# Reading sixteen mutation trials on a nanobody against a CNA-B domain

Target, a CNA-B domain-containing protein from Bacilli: MNIPENANIKAQSKNGYEQISYKWKENGETIEARWHTRTLGAPEGQGNTFVVEKTIPGTADGQRCSQQILVGEDKWVSKNDWQKAITDRKNGVSTPEQDKMLTDGHWKE

Starting binder, a nanobody: QVQLVESGGGLVQAGGSLRLSCAASGRTFSILFMGWFRQAPGKEREFVAAIRRSDGSTYYADSVKGRFTISRDNAKNTVYLQMNSLKPEDTAVYYCAALANPSGGSRRLPMYYWGQGTQVTVSS

This is the structural model for those sequences.
Amino acid sequence: MNIPENANIKAQSKNGYEQISYKWKENGETIEARWHTRTLGAPEGQGNTFVVEKTIPGTADGQRCSQQILVGEDKWVSKNDWQKAITDRKNGVSTPEQDKMLTDGHWKE
Amino acid sequence: QVQLVESGGGLVQAGGSLRLSCAASGRTFSILFMGWFRQAPGKEREFVAAIRRSDGSTYYADSVKGRFTISRDNAKNTVYLQMNSLKPEDTAVYYCAALANPSGGSRRLPMYYWGQGTQVTVSS
Repeated sequence: MNIPENANIKAQSKNGYEQISYKWKENGETIEARWHTRTLGAPEGQGNTFVVEKTIPGTADGQRCSQQILVGEDKWVSKNDWQKAITDRKNGVSTPEQDKMLTDGHWKE
Repeated sequence: QVQLVESGGGLVQAGGSLRLSCAASGRTFSILFMGWFRQAPGKEREFVAAIRRSDGSTYYADSVKGRFTISRDNAKNTVYLQMNSLKPEDTAVYYCAALANPSGGSRRLPMYYWGQGTQVTVSS
């Protein structure tokens, strides 16, 4: 995946780390690549990572917008499944598949 | 496959000015943004300024707006950070950074490339 030259950039300082967001549109969908430095509680060896999110717009017939996280070459998981994996790992009950999803979705620079 | 070389750091009195330079080499056509981060002792590296290679749009951290100016010379693949009205709080190692698209492959996202850093010290 390439970031287009016209992507919008936004920088935010967070508690203990920096986050930089690159946003653009593709085929009516909004793509956001979020780069950040080491977060609080992150393993020391993890370093800086990207998380890539796609927002799919809602439809006129009442479907709400939805979000997906990039976890491979053209492989997306729902943000709901992503958030459940984060919660399950925090609670000590994540599956190996959820752990792999979380590893794959944190793209190292 | 981008190399960055900073210059221009040094010691300056509060209220003074410095100009940093960063020259890029290698796959420079793949660069989307160039910019500057800084890291003070005991702190995480923080964003300072960035410039888009394609159209020259600039972005600044709130703490430096109005005092620092980022500019570029695309013919030389070089960006500059003019730092005016310097404060002791600006003391840090300043790192040039470039965000570049990958050359190809199965797991390809844009990558940050970093310079070696240049020390800026602002004395009171």

Every structure and binding outcome here is computed rather than measured, and any of them could be wrong. Residues are numbered sequentially along each chain as shown.

## 1. L109→I with M111→R

In the presence of L109→I and M111→R, binding to the target is predicted to be strongly enhanced over the starting design, so this pair becomes the template. Both residues are in CDR3. L109 sits against the target's M1, V52 and W107; I109 keeps M1 and W107 and trades V52 for F50. M111 has only a marginal contact with the target's E109, and R111 is similarly peripheral, grazing F50 and E109. A positive charge near acidic E109 may help, but the two mutations arrive together, so neither can be credited alone.

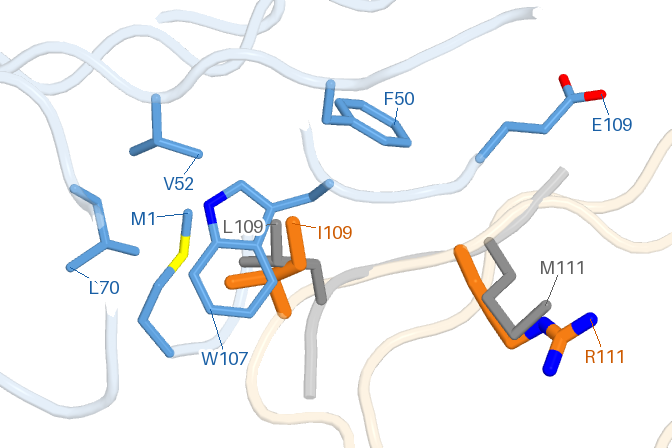
Close-up of L109→I and M111→R near the target's M1, F50, V52, L70, W107 and E109, with the old side chains gray, the new ones orange and the target's residues blue. These views use one predicted model apiece and draw its polar contacts as dashes; the discussion ignores those that don't recur across predictions.

## 2. L99→I with Y112→S

L99→I with Y112→S: a far worse binder, by prediction, and the template stays. In the template, CDR3 residue L99 packs against the target's Y22 and F50. Y112, also in CDR3, hydrogen-bonds to Y22, lies against W35 and F50, and pairs backbone to backbone with E109. The double mutant has no reliably modelled interface, so its new contacts can't be read. Serine is much smaller than tyrosine and has no ring, so lost aromatic surface is a plausible contributor, though L99→I may matter too.

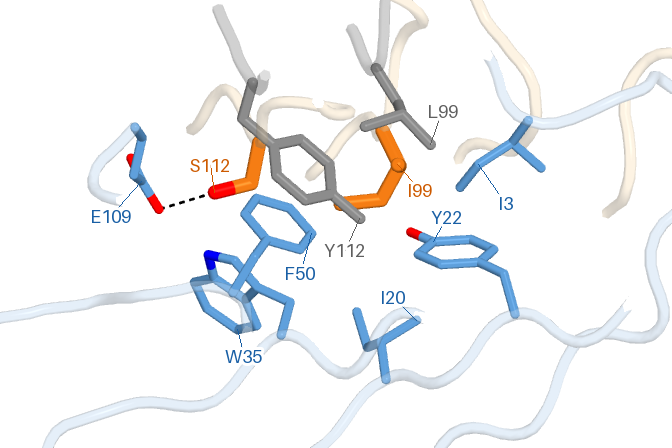
Close-up of L99→I and Y112→S near the target's I3, I20, Y22, W35, F50 and E109.

## 3. Y112→I

Effect of Y112→I on target engagement: predicted to be reduced relative to the template, which is kept. This tests position 112 alone. I112 still packs against the target's W35 and F50, but the hydrogen bond to Y22 and the backbone pairing with E109 are both gone. Farther away, the binder's E44 loses T37 and its I109 loses M1. Isoleucine can fill greasy space but has no polar side-chain group to offer Y22, which probably accounts for part of the drop.

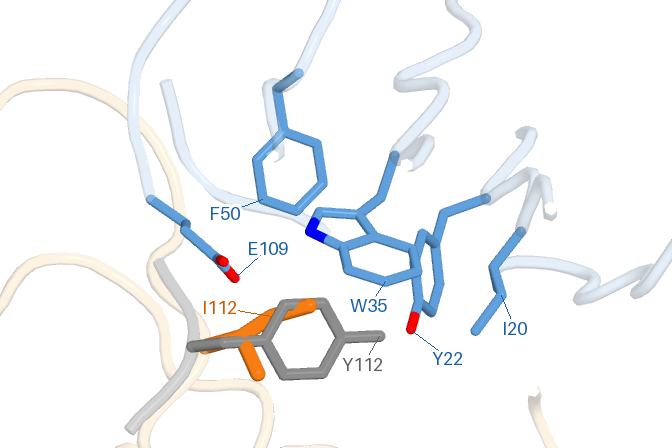
Close-up of Y112→I near the target's I20, Y22, W35, F50 and E109.

## 4. P102→N with R108→D

Tagged P102→N and R108→D, the binder is now predicted to bind the target much less readily, and the template is unchanged. Both positions are in CDR3. P102 only skims the target's M1 and N2. R108 does more: its backbone pairs with that of M1, and its side chain packs on E73 and forms a salt bridge with it. No trustworthy pose comes out for the double mutant. Aspartate would put a negative charge where the template has a positive one facing acidic E73, so repulsion is a reasonable suspicion. The share due to P102→N is unknown.

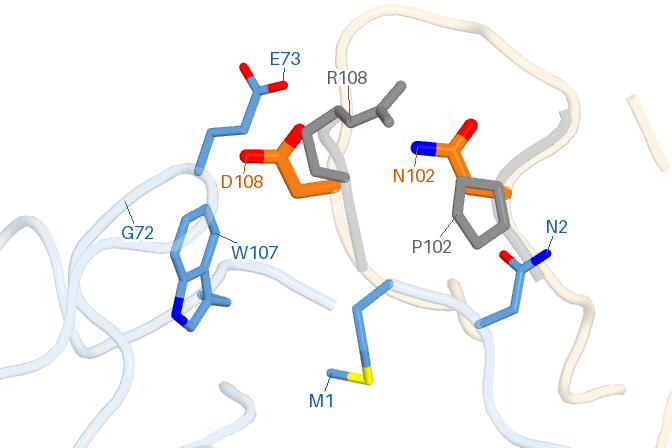
Close-up of P102→N and R108→D near the target's M1, N2, G72, E73 and W107.

## 5. L99→V

In the presence of L99→V alone, binding to the target is predicted to be diminished, and the template stays. L99 in CDR3 rests on the target's Y22 and F50. V99 just grazes Y22 and no longer reaches F50. Elsewhere, the binder's Y112 picks up packing on E109, while E44 loses T37. Valine is as greasy in character as leucine but smaller, so the likely problem is too little side chain to cover both aromatic residues.

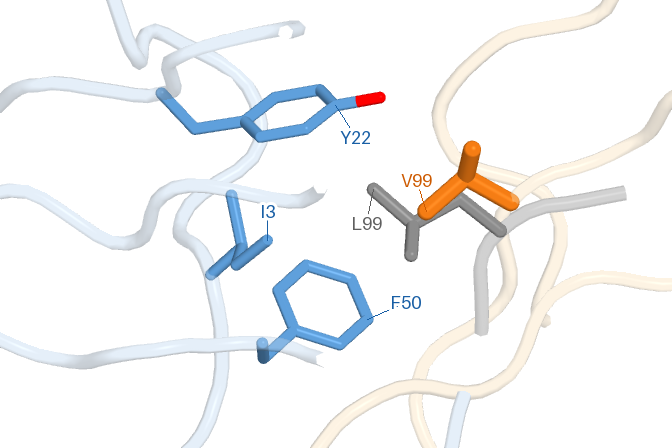
Close-up of L99→V near the target's I3, Y22 and F50.

## 6. L99→F with I109→Y

L99→F with I109→Y: predicted to be a far worse binder, so the template holds. Two CDR3 side chains are enlarged at once. In the template, L99 covers the target's Y22 and F50, while I109 covers M1, F50 and W107. The model gives no dependable placement for either replacement. Two extra rings near the shared neighbor F50 may be more bulk than the site accommodates, but the pair doesn't show which one is at fault.

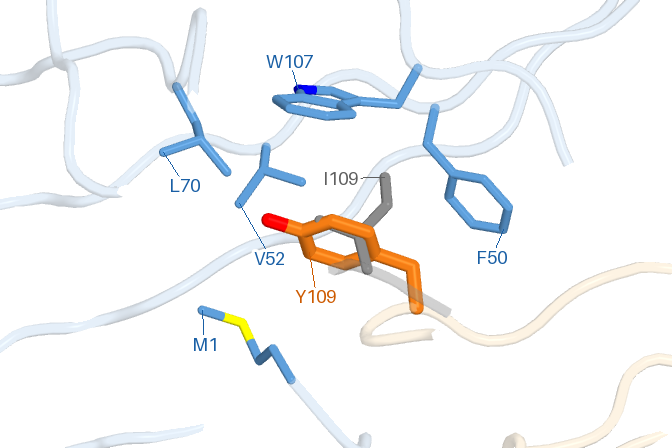
Close-up of I109→Y near the target's M1, F50, V52, L70 and W107.

## 7. L32→F with N101→H

Effect of L32→F and N101→H on target engagement: predicted to be greatly reduced relative to the template, which carries on. L32, in CDR1, packs against the target's I3 and E5. N101, in CDR3, sits against N2, and its side chain hydrogen-bonds to the backbone of I3. Both touch the target's N-terminal stretch. Histidine is larger than asparagine and may not preserve that hydrogen bond, but with no confident model of the variant, the contacts can't separate the two mutations.

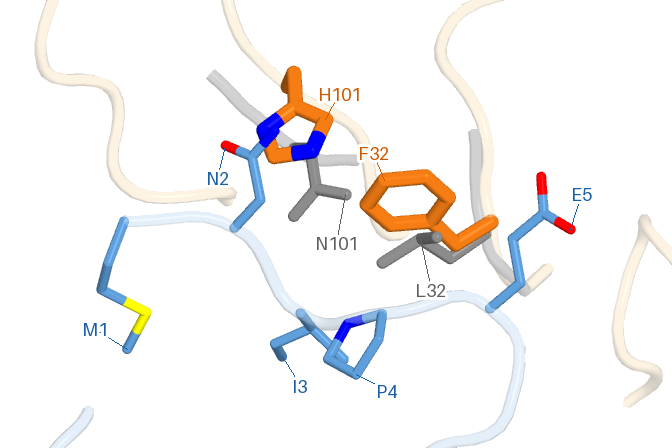
Close-up of L32→F and N101→H, with the variant laid onto the earlier design's pose, near the target's M1, N2, I3, P4 and E5.

## 8. R111→H with Y112→F

Tagged R111→H and Y112→F, the binder is now predicted to bind the target much less readily; the template is retained. R111 has only light contact with the target's F50 and E109. Y112 is the busier CDR3 residue, with its hydrogen bond to Y22, its packing on W35 and F50, and its backbone pairing with E109. Phenylalanine keeps the ring but lacks the hydroxyl, so it can't replace the side-chain bond to Y22. That may contribute, but R111→H changes at the same time and the variant's pose is unreliable.

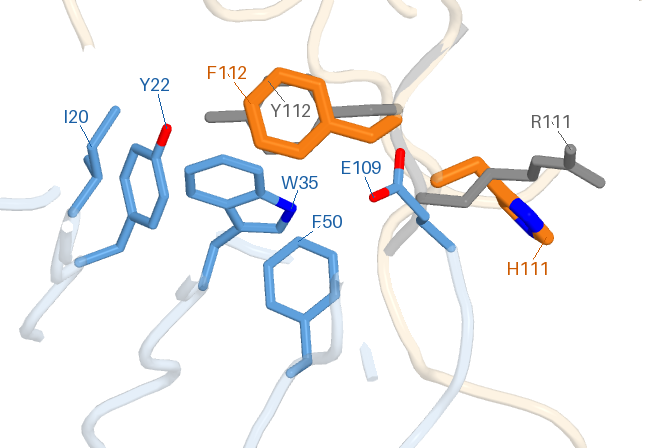
Close-up of R111→H and Y112→F near the target's I20, Y22, W35, F50 and E109.

## 9. R107→K

In the presence of R107→K, binding to the target is predicted to be strongly diminished, and the template stays. R107 is in CDR3, where its side chain hydrogen-bonds to the backbone of the target's K108. Lysine keeps the positive charge but has fewer hydrogen-bonding groups, so charge alone doesn't seem to be enough here. Still, one listed contact is thin explanation for so large a predicted fall, and the variant's own contacts are not confidently modelled.

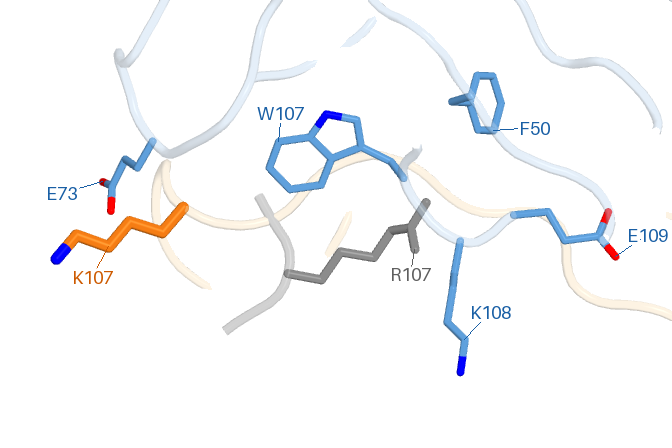
Close-up of R107→K, with the variant laid onto the earlier design's pose, near the target's F50, E73, W107, K108 and E109.

## 10. R52→Y with S54→Y

R52→Y with S54→Y: a worse binder, by prediction, and the template is kept. Both residues are in CDR2. R52's side chain hydrogen-bonds to the backbone of the target's E5 and A7 and packs on E5 and N6. Y52 keeps the bond to E5's backbone and the packing on E5, but loses A7 and N6. Y54 packs on E5, just as S54 does. Elsewhere, the binder's P102 gains N2 and E44 loses T37. Arginine's several hydrogen-bonding groups probably suit this stretch of exposed backbone better than tyrosine's single hydroxyl.

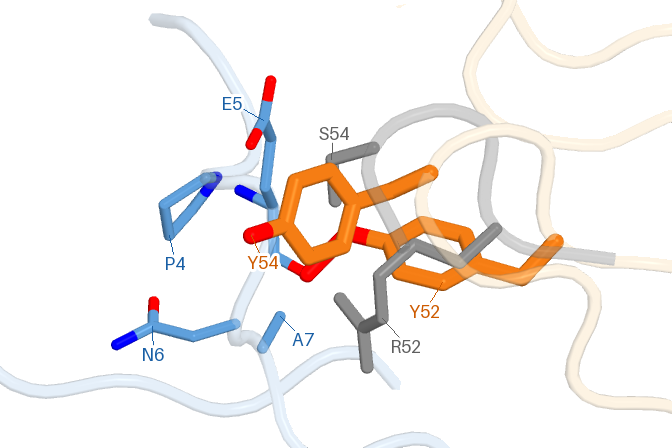
Close-up of R52→Y and S54→Y near the target's P4, E5, N6 and A7.

## 11. R52→Y

Effect of R52→Y on target engagement: predicted to be greatly reduced relative to the template, which remains in place. This is half of the previous pair, with S54 left alone. The template's R52 contacts are the same ones to the target's E5, N6 and A7, and this time no confident pose replaces them. The single mutation fares worse than the pair, which suggests that S54→Y softens the loss when Y52 is present. The contacts don't show how.

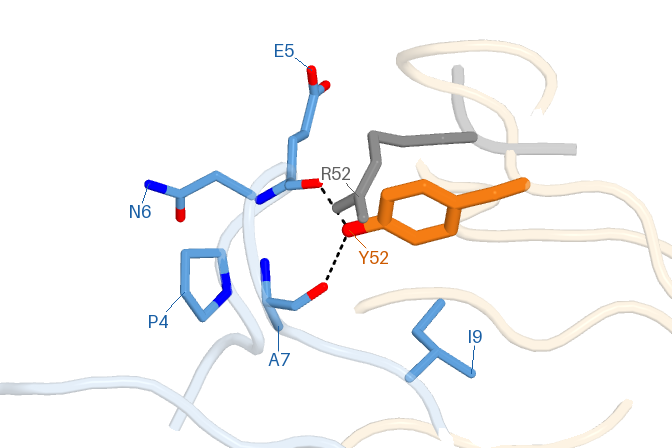
Close-up of R52→Y near the target's P4, E5, N6, A7 and I9.

## 12. P110→Y with Y112→M

Tagged P110→Y and Y112→M, the binder is now predicted to bind the target much less readily, so the template is unchanged. P110, in CDR3, packs against the target's I3. Y112 has the bond to Y22, the W35 and F50 packing and the E109 backbone pairing. Methionine is hydrophobic but has neither ring nor hydroxyl, a likely handicap beside Y22. The part played by P110→Y can't be isolated, and the new interface is not modelled with confidence.

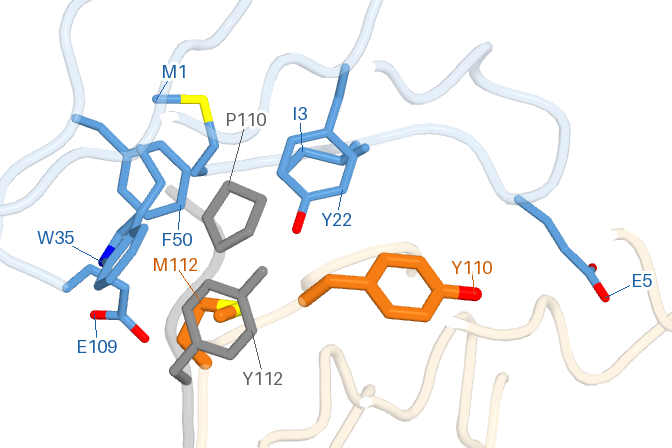
Close-up of P110→Y and Y112→M near the target's M1, I3, E5, Y22, W35, F50 and E109.

## 13. I109→F

In the presence of I109→F, binding to the target is predicted to be enhanced, and this becomes the new template. I109 packs against the target's M1, F50 and W107; F109 keeps all three and adds V52. Around it, the binder's Y112 gains packing on E109, E46 no longer sits close to like-charged E18, and L99 gives up F50. The larger, fully hydrophobic ring probably covers more of this greasy patch.

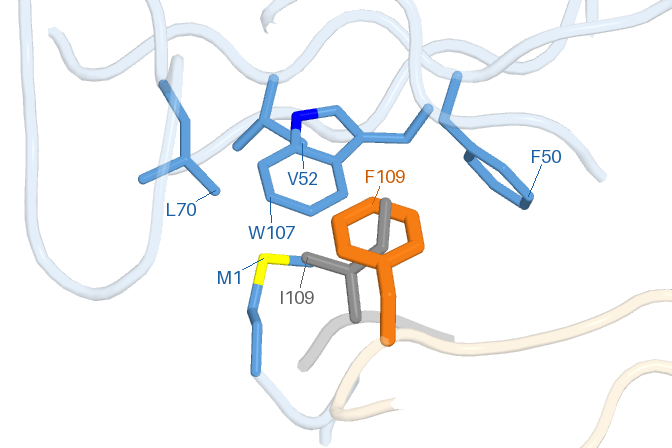
Close-up of I109→F near the target's M1, F50, V52, L70 and W107.

## 14. L32→I with R108→Y

L32→I with R108→Y: predicted to be a worse binder than the F109 template, which stays. I32 packs on the target's I3 and E5, exactly as L32 does. Y108 keeps the backbone pairing with M1 and adds nothing. Nearby, the binder's L99 regains F50, and S106 gains a backbone pairing with M1 and a hydrogen bond to E73. R107, however, loses its bond to K108's backbone. That loss may outweigh the gains, but neither mutation can be blamed separately.

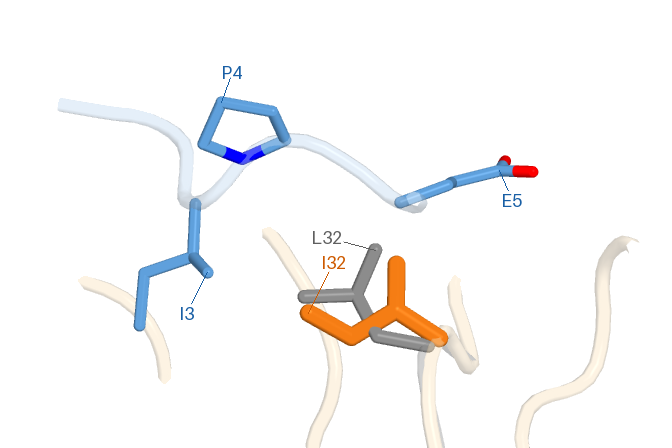
Close-up of L32→I near the target's I3, P4 and E5.

## 15. R108→Y with F109→I

Effect of R108→Y and F109→I on target engagement: predicted to be improved relative to the template, so the pair is carried forward. Y108 retains the backbone pairing with the target's M1, now packs on L70, E73 and W107, and hydrogen-bonds through its side chain to D74's backbone. I109 keeps M1, F50 and W107 but gives up V52. The binder's L99 regains F50, Y112 loses E109, and E46 is again close to E18. Tyrosine can pack and hydrogen-bond at once, which may be why it suits this edge, at least with isoleucine beside it.

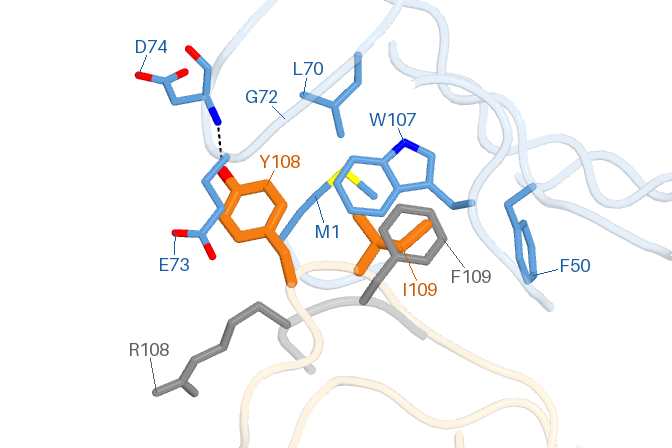
Close-up of R108→Y and F109→I near the target's M1, F50, L70, G72, E73, D74 and W107.

## 16. R107→E with Y108→F

Tagged R107→E and Y108→F, the binder is now predicted to bind the target less readily, and the template stands. E107 loses the bond to K108's backbone, pairs with M1's backbone instead, and packs on the target's G72, E73 and W107. F108 shifts to M1, I3, A33, F50, V52 and W107, losing the bond to D74. The binder's I109 gains N2 and a backbone pairing with M1 but loses F50 and W107; P110 swaps M1 for N2. Phenylalanine has no hydroxyl to hold D74, and glutamate brings negative charge beside E73, so either could contribute.

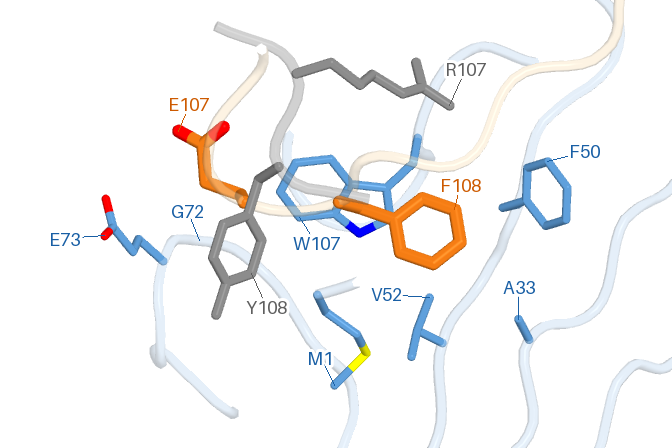
Close-up of R107→E and Y108→F near the target's M1, A33, F50, V52, G72, E73 and W107.

## The best design

The overall best is the template from trial 15, which carries L109→I, M111→R and R108→Y relative to the start and is predicted to bind far better: QVQLVESGGGLVQAGGSLRLSCAASGRTFSILFMGWFRQAPGKEREFVAAIRRSDGSTYYADSVKGRFTISRDNAKNTVYLQMNSLKPEDTAVYYCAALANPSGGSRYIPRYYWGQGTQVTVSS

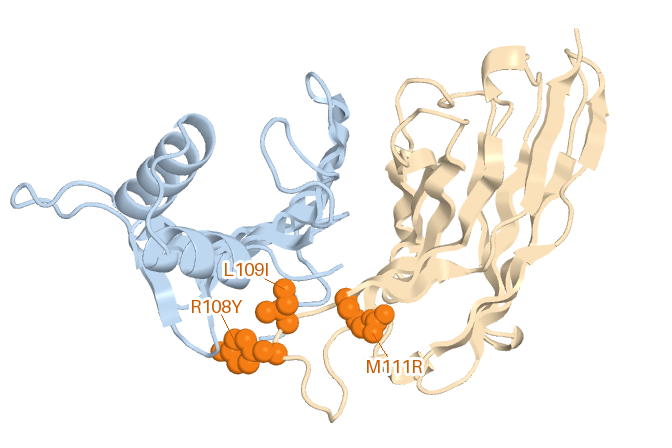
The whole final complex, with the target pale blue, the binder pale orange and the side chains that differ from the start shown as orange spheres.

## What this target wants from a binder

The predictions favor a CDR3 that covers the target's greasy, aromatic surface while meeting the polar groups around it. Position 112 wants tyrosine, for Y22, W35 and F50: isoleucine alone is predicted to be worse, and serine, phenylalanine and methionine all do badly, though each with a partner mutation. Position 99 wants leucine, since valine alone falls short; isoleucine and phenylalanine fail only in pairs.

Position 109 wants a hydrophobic side chain against M1, F50 and W107. Isoleucine and phenylalanine both work, and which is better may depend on position 108. There, tyrosine looks best beside I109, while its pairing with F109 and L32→I does not help. Position 107 wants arginine, as even lysine is predicted to cost a lot. In CDR2, R52 is worth keeping for the backbone of E5 and A7.

L32, N101, P102 and P110 were changed only alongside other residues, so their individual weight stays open. The framework contacts, including F37 and F47 on the target's I20, were never tested.

What to avoid is trimming or swapping the side chains at 99 and 112, and, more tentatively, adding negative charge near E73, where both acidic variants lose ground in pairs.